# Designing a helical minibinder against a HEAT-like repeat surface

The chemical problem here is a mixed surface. The site on this PBS lyase HEAT-like repeat protein, from Methanoregulaceae, is built from helices that expose greasy side chains among positive and negative ones. A binder has to bury the first kind without stranding the second. The starting point is a 67-residue helical minibinder. Nobody has made or tested any protein described here: the structures are models, and every binding effect is a prediction.

Target sequence: MTGHLLGVAEKTSTDIVQSIMELGKKGQPAVDFLLLALKDEDKRIRIAAAHALGEIGDRRSVEPLISMLADRDRDIRFISASALGMIGDPRATEPLASACADENCFVRITAKEALARLSCRH

Starting binder: MTKKEKREKVRELKREYFAGEKNAKEIIKELSEVFGIPEETLEEMLEEFDGNMLLLFTFLEQMAETQ

This is the structural model for those sequences.
């Protein structure tokens, strides 16, 4: 009769992802928390945090996101490339250029688009 | 649809999905209509993302911005 604990936990994890996305709408005040969330054991939380940091655009996220371009998980490399493209900080130029040769097609496409955003006005 | 309209639609569908207003099947159907991509292709892309809808939304939103 109490065999639904896993289902409740799964729904709670989905609600946590939604909560991270809502927190990101608060902008700059959320950055410190989101930077900590980049290290969460739940991959979905790390992805949501990276996405939210990209939308905020605070340059404090640039170095952590660059580090994530070297992550062993292709989804983490993908979302970090996306977030760096949204932020637009030129520090990401060489790391994104390297990601254009990534083994994963989504990472390559996203890195190329992100790099183009950083490069198109010089 | 313009690039801006496609991007805004993706953001709307993202909000609706995470608010629990629409399920993944409904979202895939609408994304297919917006981008002209077959539903089967979107489902294959979602499988590549291990079912992570946020990654699918993110990729398609970027596609809407490409010239």
């Amino acid at each position: 009769m109490t065999g639904h604990l896993l289902g409740v936990a799964e729904k709670t994890s989905t609600d946590i992802v939604q909560s991270i996305m809502e927190l990101g709408k608060k902008g700059q005040p959320a950055v410190d928390f989101l930077l900590l969330a980049l290290k969460d054991e739940d991959k979905r939380i790390r992805i949501a945090a990276a996405h939210a940091l990209g939308e905020i655009g605070d340059r404090r996220s640039v170095e952590p996101l660059i580090s994530m371009l070297a992550d062993r998980d292709r989804d983490i490399r993908f979302i970090s490339a996306s977030a760096l493209g949204m932020i637009g900080d030129p520090r990401a130029t060489e790391p994104l250029a390297s990601a254009c040769a990534d083994e994963n097609c989504f990472v390559r496409i996203t890195a190329k688009e992100a790099l183009a955003r950083l490069s198109c006005r010089h | 649809m313009t690039k801006k309209e496609k991007r805004e639609k993706v953001r709307e569908l993202k909000r609706e999905y995470f608010a629990g207003e629409k399920n993944a099947k409904e979202i895939i159907k609408e994304l297919s209509e917006v981008f002209g991509i077959p539903e089967e292709t979107l489902e294959e892309m979602l499988e590549e993302f291990d079912g992570n809808m946020l990654l699918l939304f993110t990729f398609l939103e970027q596609m809407a911005e490409t010239q």

On the target, V17, M21, I47, A48, F78, I79, F106 and I109 supply most of the greasy surface, while K43, R74, D75, E113 and R117 supply charge. The binder meets them with helices 1, 3 and 4 and the loop before helix 4. Each variant below is compared with the incumbent, the best design so far.

## 1. F49→M/L55→P/Q62→A

This variant comes out far behind the incumbent in the prediction. In the incumbent, binder F49 on helix 3 lies against target F78 and F106. On helix 4, L55 nestles among I47, D75, F78 and I79, and Q62 hydrogen-bonds to S82, T110 and E113. The model finds no dependable placement for the variant. Proline inside a helix is a likely contributor, but the three substitutions can't be separated.

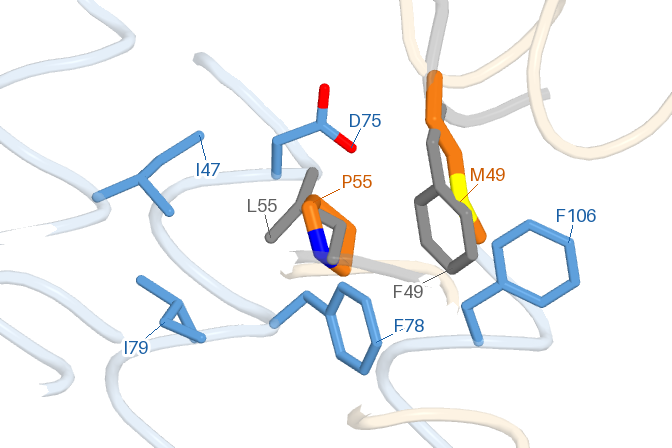
Binder substitutions L55→P and F49→M near target I47, D75, F78, I79 and F106, with old side chains gray, new ones orange and target residues blue. Each close-up shows one of several predicted models, with close polar atoms joined by dashes; the text counts only contacts that most of the models share.

## 2. A19→P/L55→V/T66→I

Again the prediction puts the variant far behind, and the incumbent stays. A19, on helix 1, only grazes target Q18; L55 has the greasy contacts just described; T66, late in helix 4, hydrogen-bonds to E113. None of these can be traced in the variant, whose pose is unreliable. Proline may disturb helix 1, though the shorter V55 and the nonpolar I66 are also suspects.

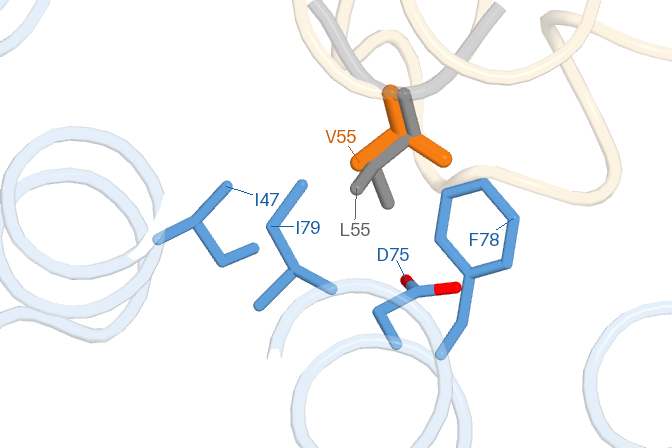
Binder substitution L55→V beside target I47, D75, F78 and I79.

## 3. F18→L/L54→V

The modelled interaction gets much weaker, so neither substitution is kept. F18 on helix 1 covers target V17 and M21; L18 still covers M21 and gains a backbone hydrogen bond to Q18, but loses V17. L54, at the start of helix 4, touches A48 and H51; V54 keeps H51 and swaps A48 for M21. Both new side chains are smaller, which probably leaves the greasy surface less well filled.

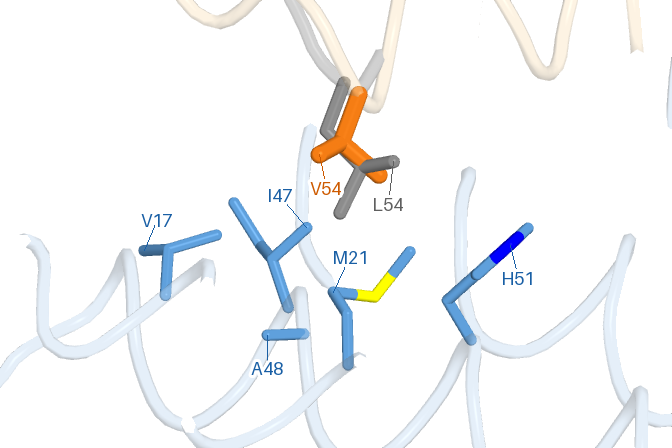
Binder substitution L54→V with target V17, M21, I47, A48 and H51.

## 4. F49→M/Q62→A

This pair, without the proline of the first variant, also lands far behind in the prediction. M49 still reaches both F78 and F106. A62, by contrast, has no side chain able to hydrogen-bond, so the links to S82, T110 and E113 vanish, leaving a faint touch on E113. The nearby salt bridge from binder E65 to target R117 goes too. Lost polar contacts are the likelier cause, though M49 isn't cleared.

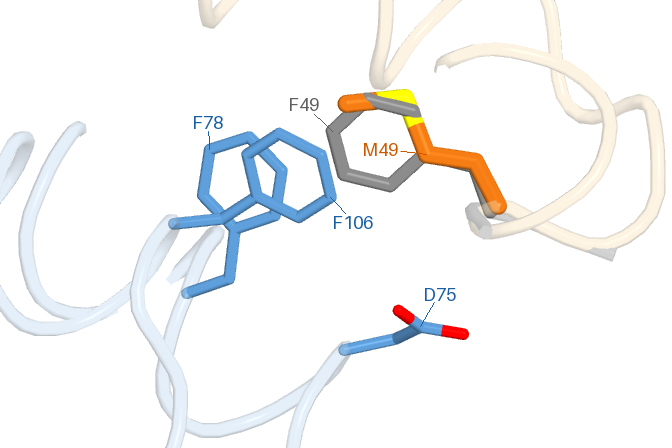
Binder substitution F49→M near target D75, F78 and F106.

## 5. K14→R/Q62→N

This variant comes out ahead and becomes the new incumbent, carrying both substitutions. K14 on helix 1 touches M21 and hydrogen-bonds to H51; R14 keeps M21 only. N62 keeps the hydrogen bond to S82 but not those to T110 and E113. E65 now rests against R117 instead of forming a salt bridge. The contact list gets shorter, so it doesn't explain the predicted gain. It does show that a shorter amide can still serve S82.

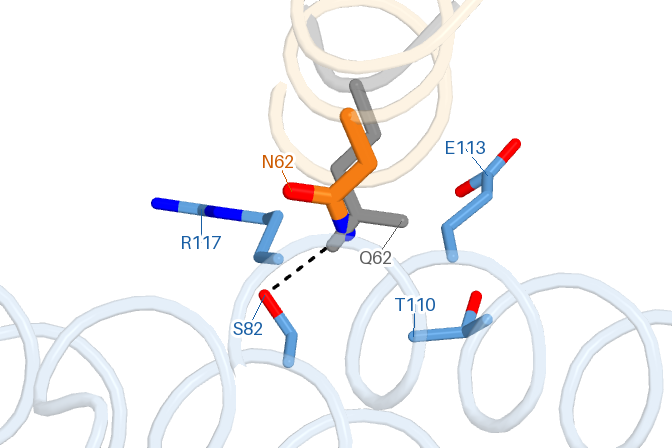
Binder substitution Q62→N with target S82, T110, E113 and R117.

## 6. M63→Q/T66→A

The prediction calls this one level with the incumbent, which therefore stays. Both positions are on helix 4 near target E113. M63 merely brushes E113, and Q63 does the same while also brushing I109. T66 in the current incumbent touches E113 without a hydrogen bond, and A66 maintains that contact. With so little changed at the interface, a flat result is unsurprising.

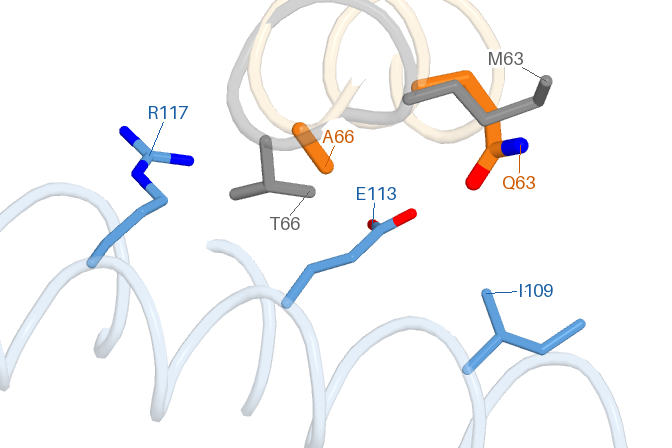
Binder substitutions T66→A and M63→Q near target I109, E113 and R117.

## 7. F49→Q/L54→I

Here the modelled interaction gets much weaker, and the incumbent is retained. F49 sits against the aromatic rings of F78 and F106, and L54 against A48 and H51. The variant has no trustworthy pose, so its new contacts can't be read. A polar glutamine is probably a poor replacement for phenylalanine between two target phenylalanines; what I54 contributes is unknown.

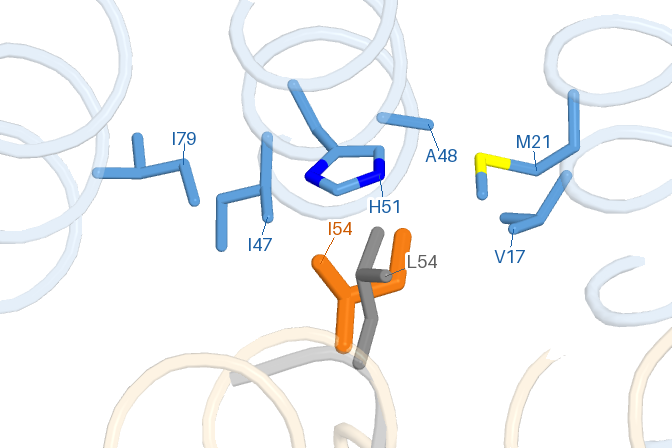
Binder substitution L54→I with target V17, M21, I47, A48, H51 and I79.

## 8. F18→H/M45→E/N52→S

Far behind is the verdict for this variant, and nothing carries forward. F18 covers V17, Q18 and M21, M45 on helix 3 touches F106, and N52 in the loop skims R44 and I47. The new complex can't be placed with confidence. The substitutions put a polar ring and a negative charge where greasy side chains had been, a plausible reason for the drop, with no way to divide the blame.

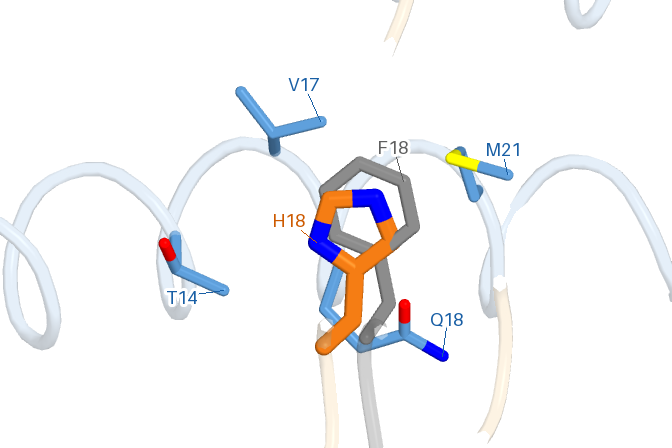
Binder substitution F18→H beside target T14, V17, Q18 and M21.

## 9. L55→F/F59→L

This exchange of sizes along helix 4 falls far behind in the prediction. L55 fits among I47, D75, F78 and I79; one turn on, F59 meets F78, F106 and I109. Both new residues are greasy, yet the variant loses its dependable pose. Since hydrophobic character is preserved, side-chain size and shape may be what matters, at one position or both.

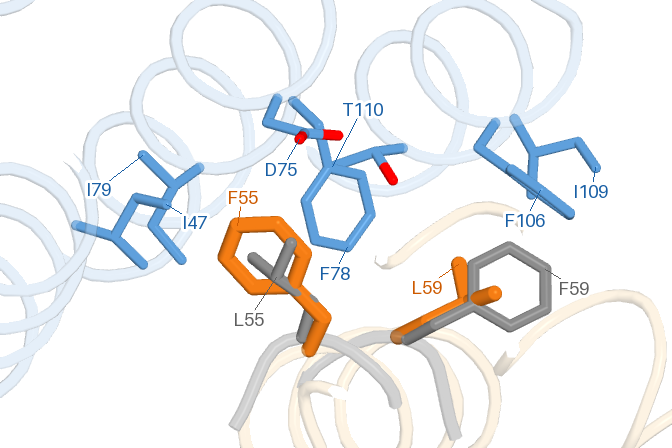
Binder substitutions L55→F and F59→L near target I47, D75, F78, I79, F106, I109 and T110.

## 10. R7→V/D50→S/M63→Q

The variant moves ahead in the prediction, and all three substitutions join the incumbent. D50, in the loop, pairs with K43 but also sits near D75, a like charge. S50 gives up the salt bridge and hydrogen-bonds to D75 instead. Q63 brushes I109 and E113, residue 7 has no steady target contact either way, and E65 regains its salt bridge with R117. Relief of the repulsion at D75 is a reasonable inference, not an isolated effect.

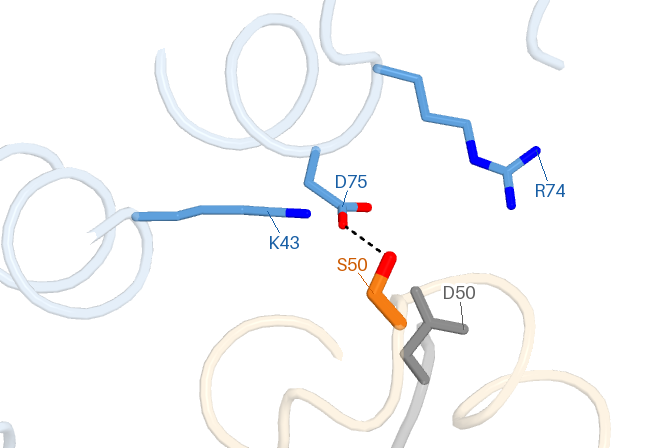
Binder substitution D50→S with target K43, R74 and D75.

## 11. L55→S/F59→Y

The prediction can't separate this variant from the incumbent, which stays. S55 retains only F78 of L55's four contacts, and Y59 holds F78 and F106 but lets go of I109. Elsewhere, N52 now touches I47 and T58 hydrogen-bonds to H51. Those new contacts may compensate for the lost ones, though the contacts alone can't prove it.

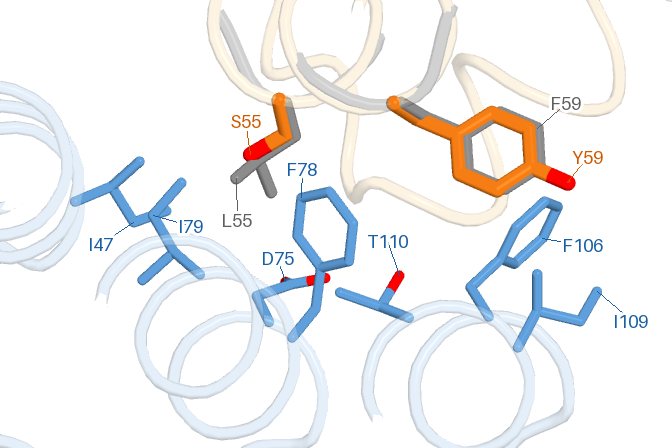
Binder substitutions F59→Y and L55→S near target I47, D75, F78, I79, F106, I109 and T110.

## 12. K9→R/A19→G/L55→A

This one comes out plainly behind, though not by the widest margin seen so far. A55 is left with F78 alone, losing I47, D75 and I79. G19 no longer grazes Q18, and residue 9 has no steady contact before or after. S50 gains a hydrogen bond to K43 and N52 touches I47, but the prediction still drops. The smaller side chain at 55 is a likely factor, alongside a possible effect of glycine in helix 1.

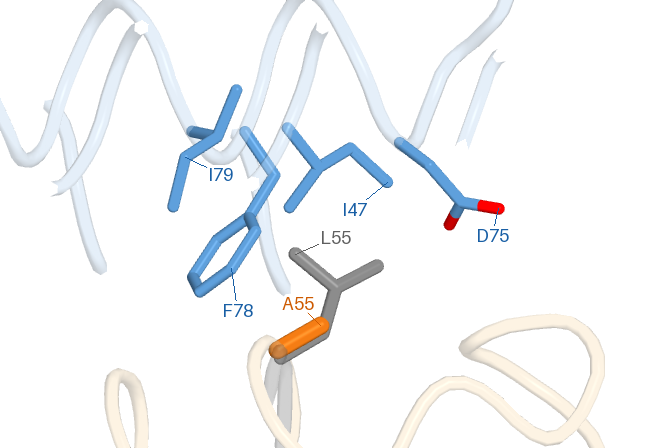
Binder substitution L55→A beside target I47, D75, F78 and I79.

## 13. L55→F/T58→G/E65→K

The modelled interaction gets much weaker, and the incumbent holds. L55 has its usual four neighbors, T58 touches F78, and E65 forms a salt bridge with R117. No reliable pose emerges for the variant. K65 would bring a positive charge to a positive target residue, a likely penalty, but F55 and the helix-loosening G58 arrive with it.

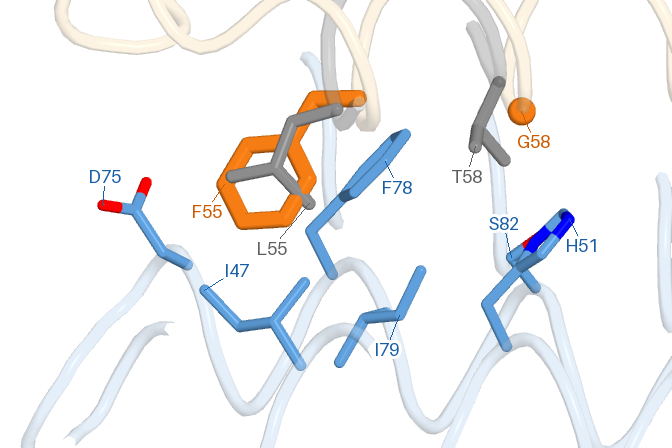
Binder substitutions L55→F and T58→G with target I47, H51, D75, F78, I79 and S82.

## 14. K3→P/T66→A

This variant comes out ahead, and P3 and A66 are carried forward. Residue 3, near the start of helix 1, has no steady target contact in either version. A66 rests against E113 just as T66 does. The one listed gain is at unchanged S50, which adds a hydrogen bond to K43 while keeping D75. Why the prediction improves isn't clear from the contacts.

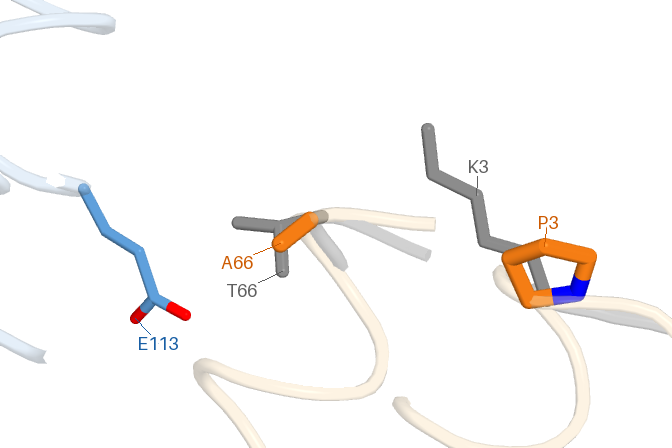
Binder substitutions T66→A and K3→P, with target E113.

## 15. E48→Y/F49→Y

Despite added contacts, this variant falls far behind. On helix 3, E48 gives a backbone hydrogen bond to R74 and touches F106; Y48 retains both, also touches R74 and N104, and hydrogen-bonds to N104. Y49, however, keeps F106 and loses F78, and S50 loses its hydrogen bonds to K43 and D75. Those losses seem to outweigh the gains.

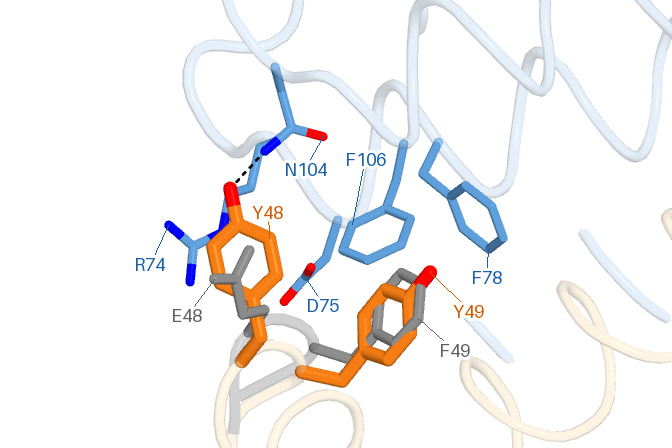
Binder substitutions E48→Y and F49→Y near target R74, D75, F78, N104 and F106.

## 16. F18→V/L55→Q

Far behind once more, says the prediction, and the incumbent is unchanged. F18 now spans T14, V17, Q18 and M21, while L55 keeps its place among I47, D75, F78 and I79. The variant's pose can't be trusted. V18 is smaller and Q55 is polar, so both probably cover greasy surface less well.

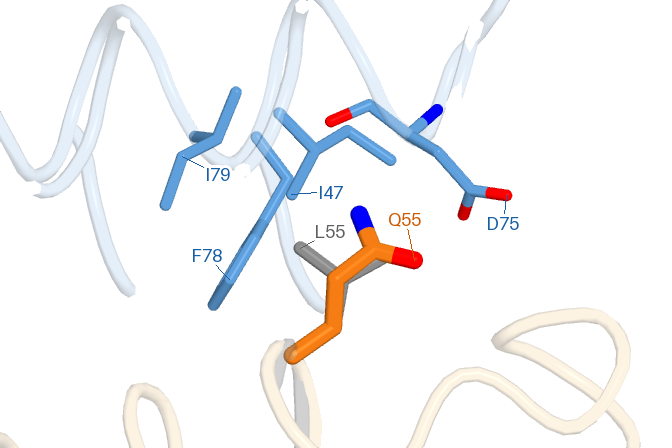
Binder substitution L55→Q, laid onto the earlier design's pose, with target I47, D75, F78 and I79.

## 17. F18→L/L55→Y/E65→A

This variant, too, ends far behind in the prediction. It alters F18 and L55, with the contacts just given, and E65, which pairs with R117. No dependable pose remains to compare. A65 can't form that salt bridge because it has no charge, but the other two substitutions may matter as much.

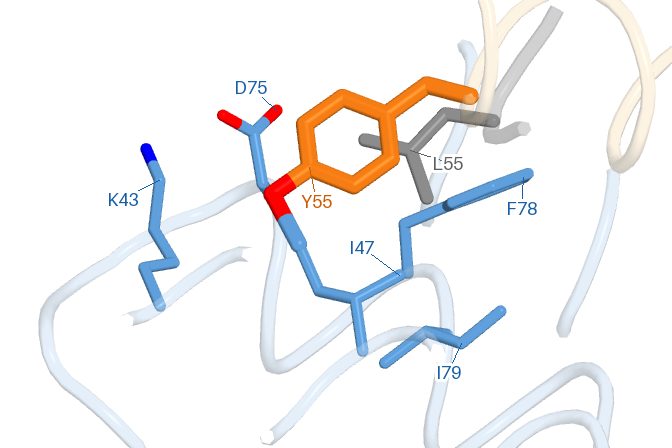
Binder substitution L55→Y near target K43, I47, D75, F78 and I79.

## 18. F18→N/M45→L

The modelled interaction gets much weaker, and neither substitution is adopted. N18 holds on to Q18 but loses T14, V17 and M21, whereas L45 still touches F106 as M45 does. S50 drops its hydrogen bond to K43, and F59 its contact with I109. The small polar N18 is the likelier culprit, since it gives up most of its greasy contacts.

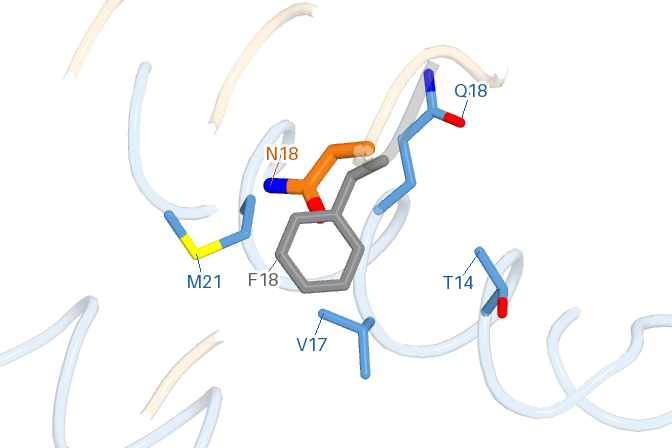
Binder substitution F18→N beside target T14, V17, Q18 and M21.

## The final design

The best design overall is the incumbent set by K3→P/T66→A. It also carries K14→R, Q62→N, R7→V, D50→S and M63→Q, and is predicted to be far ahead of the starting binder.

Final binder: MTPKEKVEKVRELRREYFAGEKNAKEIIKELSEVFGIPEETLEEMLEEFSGNMLLLFTFLENQAEAQ

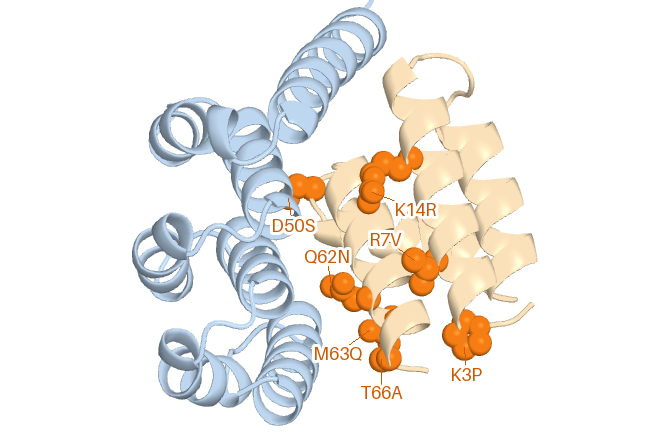
The whole final complex, with the target pale blue, the binder pale orange and side chains that differ from the start as orange spheres.

## What this target wants from a binder

The predictions favor a greasy core with selective polar contacts around it. At 18, they favor phenylalanine over target T14, V17, Q18 and M21: leucine, valine, histidine and asparagine all appear in variants that fall far behind, though always with company. At 49, phenylalanine against F78 and F106 looks similarly hard to replace, with the same caveat. L54 and M45 also belong to this core, but their own effects are never isolated.

Position 55 is subtler. Leucine is the safest choice, and larger aromatics, valine, glutamine and proline all sit in failing variants. Yet serine, paired with Y59, breaks even, so a greasy side chain there isn't strictly required. At 59, an aromatic looks preferable to leucine.

Around the rim, the predictions favor an amide at 62 to reach S82, a negative charge at 65 to face R117, and a small, neutral, polar residue at 50 between K43 and D75. Alanine is acceptable at 66. The things to avoid are proline within the helices at the interface, charge or polarity facing F78 and F106, and a positive charge near R117. Because every variant combines substitutions, these remain leads for single-change tests.